The target was holo-[acyl-carrier-protein] synthase from Kocuria.

Target sequence: MTVREPQAELVRVGVDLVETEKLARLAERFPDRLLDLFTAAELAYALRGGRRKGERLAARFAAKEAAFKALGTGMSRGVGWTEIGIERELSGRPRLELTGRAAATAARLGLTGADVSLSHTRDYAIAHVVLYAAASERGTTAAPAPPCGPSRWGAPVPDAPAATTTS

Starting nanobody (the binder), numbered sequentially along the chain: QVQLQESGGGLVQAGGSLRLSCAASGRTDLITRMGWYRQAPGKERELVATIIWDGRANYADSVRGRFTIARDNAKNTVYLQMNSLNPEDTAVYYCNAPYLNTRDFTLEDYWGQGTQVTVSS

Backbone model:
Amino acid sequence: MTVREPQAELVRVGVDLVETEKLARLAERFPDRLLDLFTAAELAYALRGGRRKGERLAARFAAKEAAFKALGTGMSRGVGWTEIGIERELSGRPRLELTGRAAATAARLGLTGADVSLSHTRDYAIAHVVLYAAASERGTTAAPAPPCGPSRWGAPVPDAPAATTTS
Amino acid sequence: QVQLQESGGGLVQAGGSLRLSCAASGRTDLITRMGWYRQAPGKERELVATIIWDGRANYADSVRGRFTIARDNAKNTVYLQMNSLNPEDTAVYYCNAPYLNTRDFTLEDYWGQGTQVTVSS
Repeated sequence: MTVREPQAELVRVGVDLVETEKLARLAERFPDRLLDLFTAAELAYALRGGRRKGERLAARFAAKEAAFKALGTGMSRGVGWTEIGIERELSGRPRLELTGRAAATAARLGLTGADVSLSHTRDYAIAHVVLYAAASERGTTAAPAPPCGPSRWGAPVPDAPAATTTS
Repeated sequence: QVQLQESGGGLVQAGGSLRLSCAASGRTDLITRMGWYRQAPGKERELVATIIWDGRANYADSVRGRFTIARDNAKNTVYLQMNSLNPEDTAVYYCNAPYLNTRDFTLEDYWGQGTQVTVSS
């Protein structure tokens, strides 16, 4: 019996295309609903965009939709919009961050890494999300499973810099 | 196209506890926020608590520290744990889900039929 060769990495993909004007109109018509969809960090970045606010919101929204598709889930399966966040590295490169139920779902699927690419014009934003199992490590999650009861959700956000986006 | 069904109401003595449940069905993939409102006879409907899909919760001052809202996203269900009830908490409690249609970004409010909570002294 020979040693089995390593399996190819598990890969799951999602893509989404969003009109920037629709997100600009959402921000104008229902500004109090933006925190339902976006983290505070995402909103701070988008709102600094001036005329590009719609593009920034649309790119983040498309990234969340793409991530739902890659996970094969969404709010109907308990994953919320802000459990998928888009952070920016110092270079400006986008980074996908999963928390809560989104992270737990990724861990259950054996996924250990994520990547995201964003592009937009004045009129459209597109996001492409790739979730994968790294060849050297499998099944390890960077985030805790979501709480089963109300106590964790009713408690103050921890002081750590990544408290809402624990990895 | 969203239906909300409350349960868990009833009669309870002052100082007691109740747990309300609200199950959502239909197009639940677009519900980002759920909450509880209440209406006592002859009064306007008032907010009790809300919870966003990520677990952030807000409470009316009159219930803060006594009531806890939680959600089970896998079951599309929100709960209201009501402790230290007093007669002023007597009301019909309504579940609410503002449905944000993400294709045209319109907002539609959905309400349950209500569940009666009666706190006797």

All structures and outcomes described here came from a model's predictions, and none was measured in an experiment.

## Mutant 1: D54P and G55A

In the binder's CDR2, D54 only grazed target T82, and G55 had no lasting contact. With D54P and G55A the design was level with the starting template by the score, so neither was kept. The pose shifted and neither new residue engaged the target, suggesting that this turn contributed little at that stage.

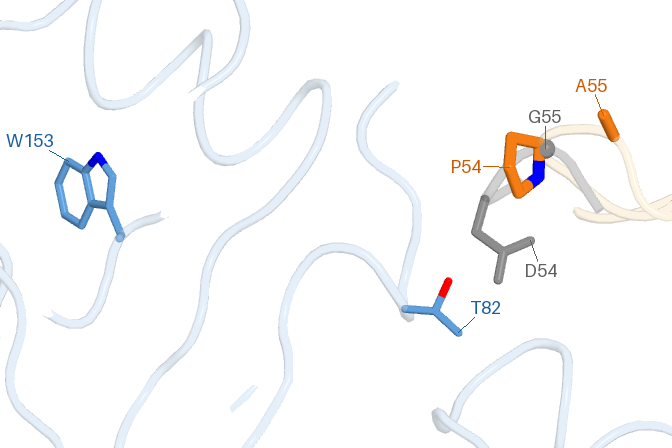
D54P and G55A near target T82 and W153, with old side chains in gray, new ones in orange and target residues in blue. Throughout, dashed lines are the polar contacts of just the one model drawn; the discussion ignores those that don't recur across predictions.

## Mutant 2: R33L

Binder R33, in CDR1, formed a salt bridge with target D36, hydrogen-bonded to the backbone of target D32 and lay against the target's own R33. R33L was inferior by the score and was dropped. The model could not place it reliably. Leucine can make neither polar interaction, which probably outweighed any relief from separating the two positive charges.

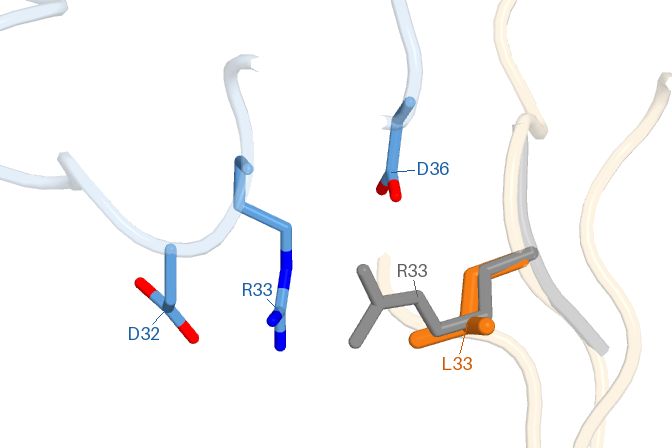
R33L overlaid on the template's pose, with target D32, R33 and D36.

## Mutant 3: I52W, D54Y and F105Y

In CDR2, I52 and D54 brushed target D36 and T82 respectively, while F105 in CDR3 rested on target K22, L23, L26 and F61. Together, I52W, D54Y and F105Y made binding less likely, by the model, and the template stood. No dependable pose emerged. Crowding in CDR2 or a hydroxyl on a hydrophobic patch could each have been responsible.

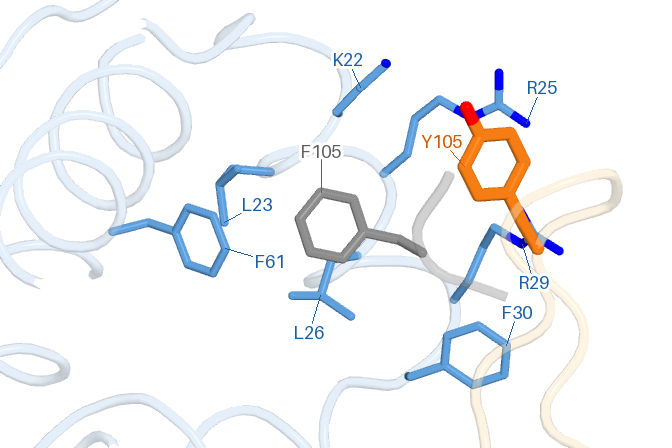
F105Y overlaid on the template's pose, with target K22, L23, L26 and F61 among its neighbors.

## Mutant 4: D29F and R56N

D29 in CDR1 skimmed target M75 and S76, and R56 in CDR2 hydrogen-bonded to the backbone of target L35. The mutant carrying D29F and R56N was superior by the score and became the template. In a shifted pose, F29 settled against target S76, while N56 had no stable partner. An aromatic ring may suit this uncharged stretch better than a carboxylate, although the two mutations were not separated.

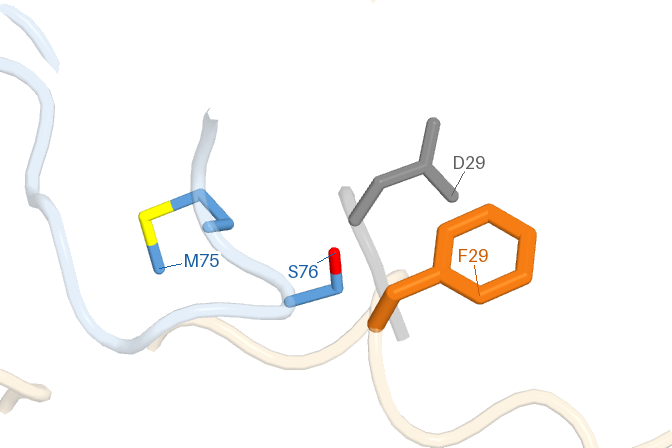
D29F beside target M75 and S76.

## Mutant 5: W53Q

W53 in CDR2 lay against target M75, G80 and E83. By the model, W53Q was about as likely to bind as the template, which was retained. Glutamine made only glancing contact with target G78, G80, W81 and R101, so the large ring appeared dispensable.

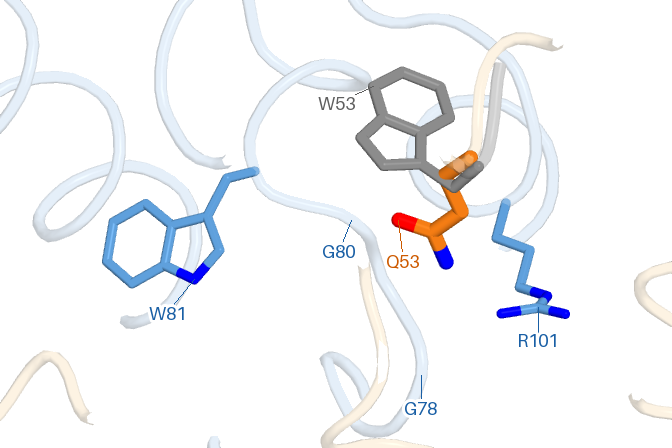
W53Q near target G78, G80, W81 and R101, with the old binder overlaid on the new pose.

## Mutant 6: F105L

Binder F105 still covered target K22, L23, L26 and F61. The score rated F105L inferior, and it was set aside. Its placement was uncertain. With the rest of this template unchanged, the smaller leucine may have left too much of the hydrophobic patch uncovered.

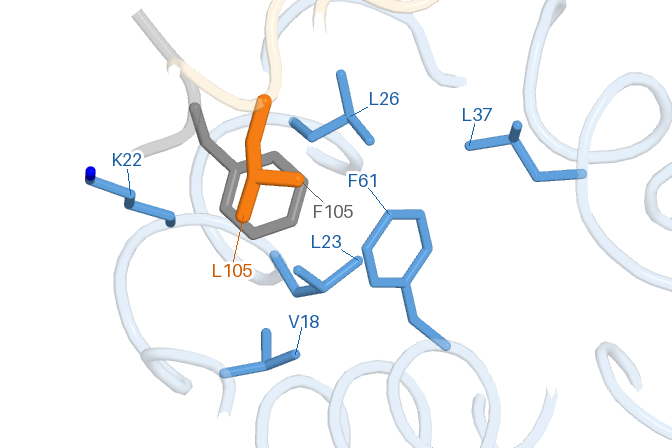
F105L with target V18, K22, L23, L26, L37 and F61.

## Mutant 7: N56R, F105L and L107F

Binder N56 had no regular partner, F105 sat on the patch around target L23 and F61, and L107 in CDR3 touched target F30. Combining N56R, F105L and L107F gave a design more likely to bind, by the model, and all three were carried forward.

R56 regained its hydrogen bond to the backbone of target L35. L105 held target K22, L23 and F61, while F107 spread across target L26, F30, R33 and L37. Binder L100 also reached target F61 and W81, and binder D109 formed a salt bridge with target R33. Since F105L alone had been inferior, one or both companions made the difference. Plausibly the ring at 107 covered target L26 in place of the ring at 105.

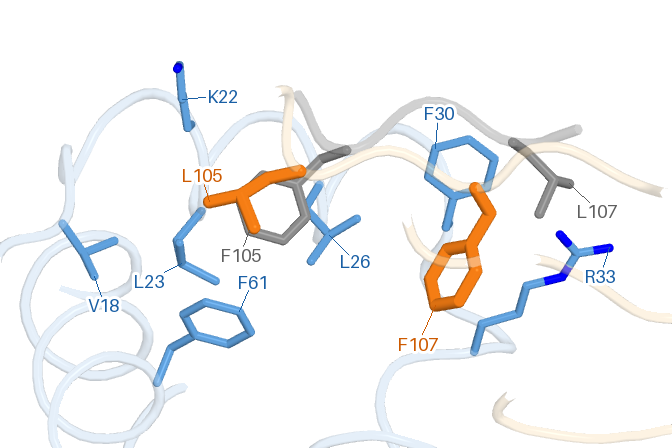
F105L and L107F with target K22, L23, L26, F30, R33 and F61.

## Mutant 8: R33Y, D104Y and T106Y

Binder R33 was linked to target D32 and D36. In CDR3, D104 grazed target K22 and T106 hydrogen-bonded to target R29. The mutant with R33Y, D104Y and T106Y was far inferior by the score and was discarded. It had no well-defined pose. Losing the salt bridge was a likely cause, in keeping with R33L, but the CDR3 tyrosines may have contributed.

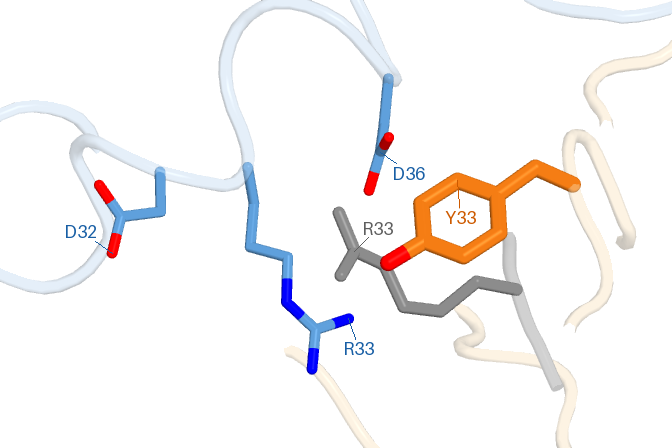
R33Y with target D32, R33 and D36.

## Mutant 9: W53K

In this template, binder W53 made only faint contact with target M75. W53K raised the modelled likelihood of binding and became the template. Lysine lay along target G80, and the binder's framework residue N73 gained a hydrogen bond to the backbone of target G78. A slender side chain may have let this glycine-rich target loop approach, though the earlier neutral result with glutamine suggested that removing the ring was not sufficient.

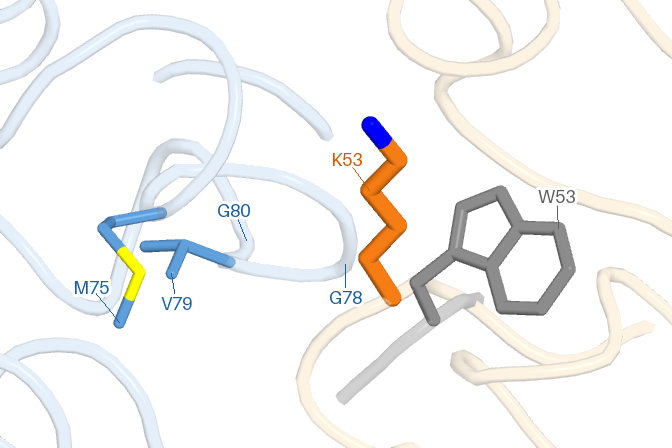
W53K beside target M75, G78, V79 and G80.

## Mutant 10: L30K, R33S and L105R

L30 in CDR1 brushed target W81, binder R33 paired with target D36, and L105 rested on target K22, L23 and F61. By the model, L30K, R33S and L105R together made binding far less likely, and none was kept. The complex could not be placed with confidence. Serine gave up the salt bridge and arginine brought charge to a hydrophobic site near target K22, so either could have been costly.

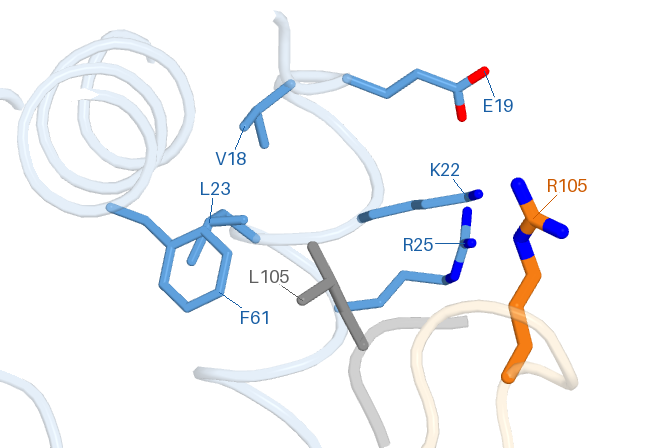
L105R overlaid on the template's pose, with target V18, K22, L23 and F61 among its neighbors.

## Mutant 11: T32E and R33Y

T32 in CDR1 touched and hydrogen-bonded to target D36, the salt-bridge partner of binder R33. T32E with R33Y proved far inferior by the score, leaving the template in place. The model found no reliable arrangement. The pair removed a positive charge and added a negative one beside the target's aspartate, probably turning attraction into repulsion.

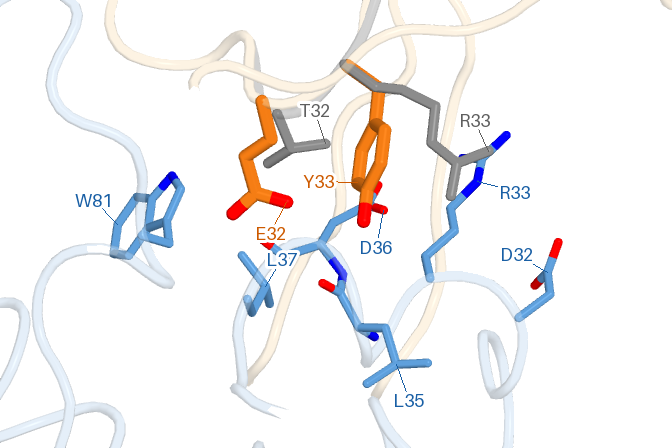
T32E and R33Y overlaid on the template's pose, with target D32, R33, D36 and W81 among their neighbors.

## Mutant 12: L30G

Binder L30 lay at the edge of target W81. L30G was superior by the score and was adopted. Glycine likewise only grazed W81. Elsewhere, binder D54 gained contact with target E83, while T32 lost target D36 and F107 lost target L37. These contacts did not explain the gain, though glycine may have let CDR1 settle more easily.

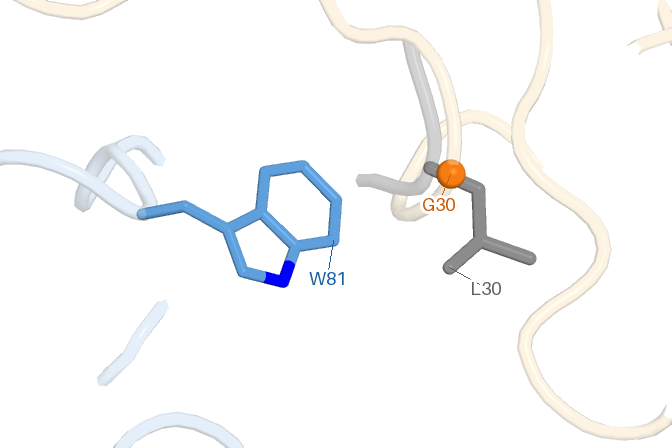
L30G beside target W81.

## Mutant 13: K53W

Binder K53 lay on target G80, and its backbone hydrogen-bonded to target R101. Restoring tryptophan with K53W left the design less likely to bind, by the model, so lysine stayed. The ring covered target M75, G78, V79 and G80, and binder T32 recovered target D36. However, binder N73 lost its hold on target G78, and D54 lost target E83. As in mutant 9, the preference tracked the N73 hydrogen bond, which the ring may have obstructed.

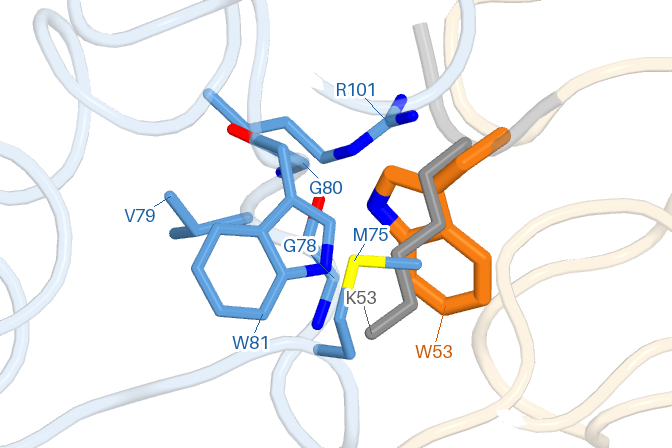
K53W with target M75, G78, V79, G80, W81 and R101.

## Mutant 14: F29Y

By now binder F29 rested against target F68 and W81. The score did not distinguish F29Y from the template, and phenylalanine remained. Tyrosine kept just a light touch on W81, suggesting that this site tolerated a hydroxyl and did not depend on tight packing.

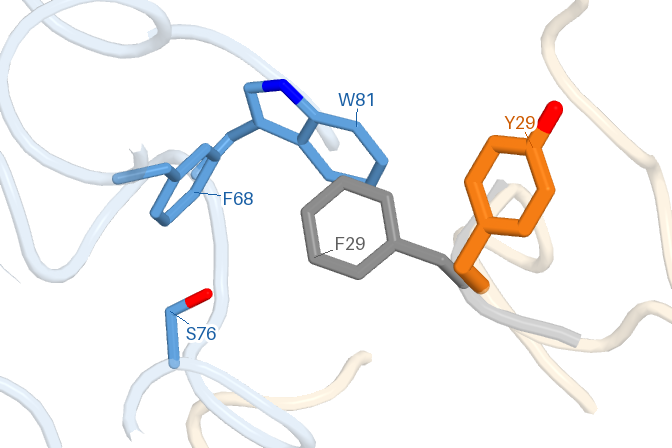
F29Y with target F68, S76 and W81.

## Mutant 15: F29S and R33Y

Binder F29 contacted target F68 and W81, and binder R33 held target D36 and the backbone of D32. With F29S and R33Y, predicted binding became far less likely, and both were rejected. No trustworthy pose was obtained. The result matched the other replacements of the arginine, so it did not establish whether position 29 needed a ring.

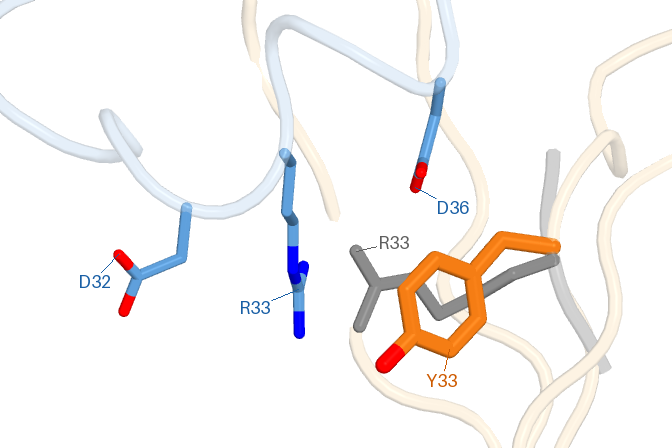
R33Y overlaid on the template's pose, with target D32, R33 and D36.

## Mutant 16: P98G and L105F

In CDR3, P98 leaned on target R33, and L105 on target K22, L23 and F61. P98G with L105F was comparable to the template by the score and was not adopted. F105 additionally reached target V18 and L26, but G98 scarcely met target R33 and binder L100 lost target W81. Gains and losses may have cancelled, or either hydrophobic residue may have served at 105 alongside F107.

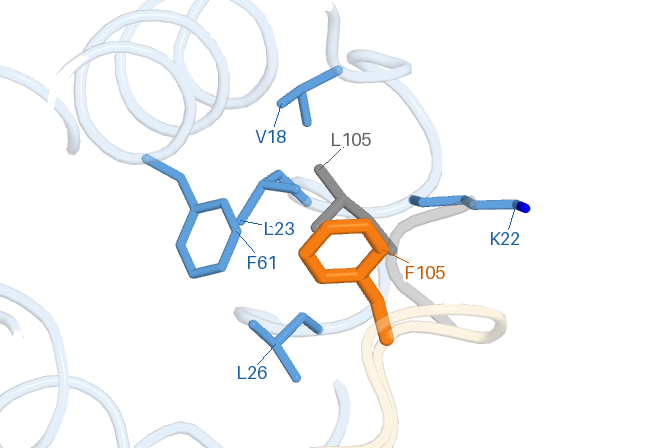
L105F with target V18, K22, L23, L26 and F61.

## Mutant 17: K53Y, D104T and L105F

Binder K53 engaged target G80 and R101, D104 grazed target K22, and L105 occupied its hydrophobic patch. The combination of K53Y, D104T and L105F was far inferior by the score, and the template was unchanged.

The pose shifted, with Y53 on target E83, T104 unengaged and F105 keeping leucine's partners. CDR1 gained hydrogen bonds to target G78, V79 and W81, but binder R33 lost its bond to target D32, and D54 its bond to target T82. Given the result with K53W, the ring at 53 was a plausible cause, though it was not isolated.

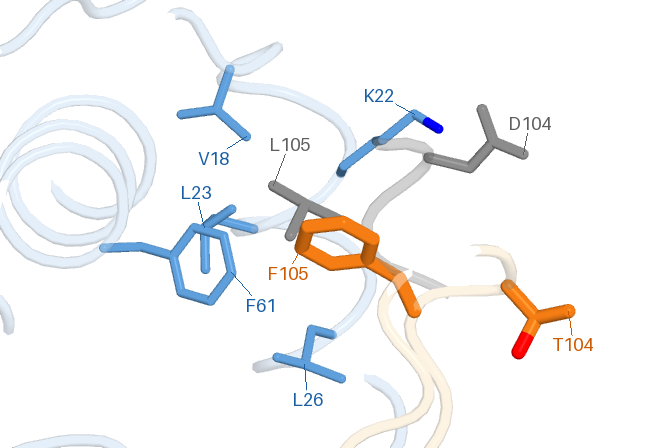
L105F and D104T with target V18, K22, L23, L26 and F61.

## Mutant 18: R33P and L105A

Binder R33 tied CDR1 to target D32 and D36, while L105 met target K22, L23 and F61. The model judged R33P with L105A far less likely to bind, and neither was kept. The binder took a different pose, with P33 on target F30 and A105 on target L37 and F61. Removing the salt bridge and shrinking the hydrophobic contact probably left too little to hold the earlier orientation.

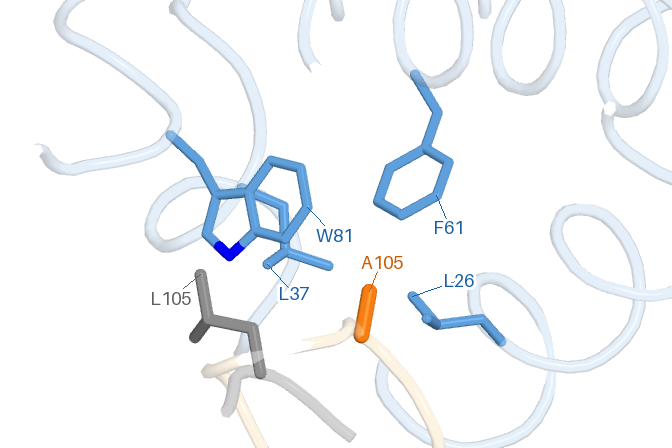
L105A with target L26, L37, F61 and W81, the old binder overlaid on the new pose.

## The best design and what the target favored

Mutant 12 was the best overall, far superior to the start by the score, with a confidently predicted interface. It carried D29F, L30G, W53K, F105L and L107F, with position 56 back at arginine.

Final sequence: QVQLQESGGGLVQAGGSLRLSCAASGRTFGITRMGWYRQAPGKERELVATIIKDGRANYADSVRGRFTIARDNAKNTVYLQMNSLNPEDTAVYYCNAPYLNTRDLTFEDYWGQGTQVTVSS

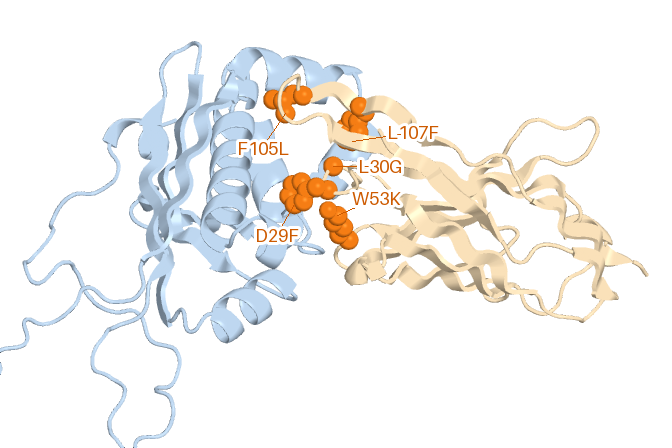
The whole final complex, with the target in pale blue, the binder in pale orange and side chains that differ from the start as orange spheres.

The predictions favored arginine at binder position 33, pairing with target D36 and the backbone of D32. Every mutant that replaced it was inferior, although only leucine was tried alone. On the other side of the interface, target R33 was met by binder P98 and the negative charge of D109.

They also favored a hydrophobic CDR3 face, with L100 on target L37, F61 and W81, leucine or phenylalanine at 105 on target K22, L23 and F61, and F107 on target L26, F30 and R33. Leucine at 105 fared well only when F107 and R56 accompanied it.

Around target W81, the preferred residues were glycine at binder position 30 and lysine at 53, with binder N73 bonded to target G78 and D54 to target T82. Phenylalanine and tyrosine served about equally at 29.

The predictions argued against losing binder R33 or returning a large ring to position 53. Evidence from combined mutations alone also discouraged an acid at 32 and a charged, hydroxyl-bearing or very small side chain at 105.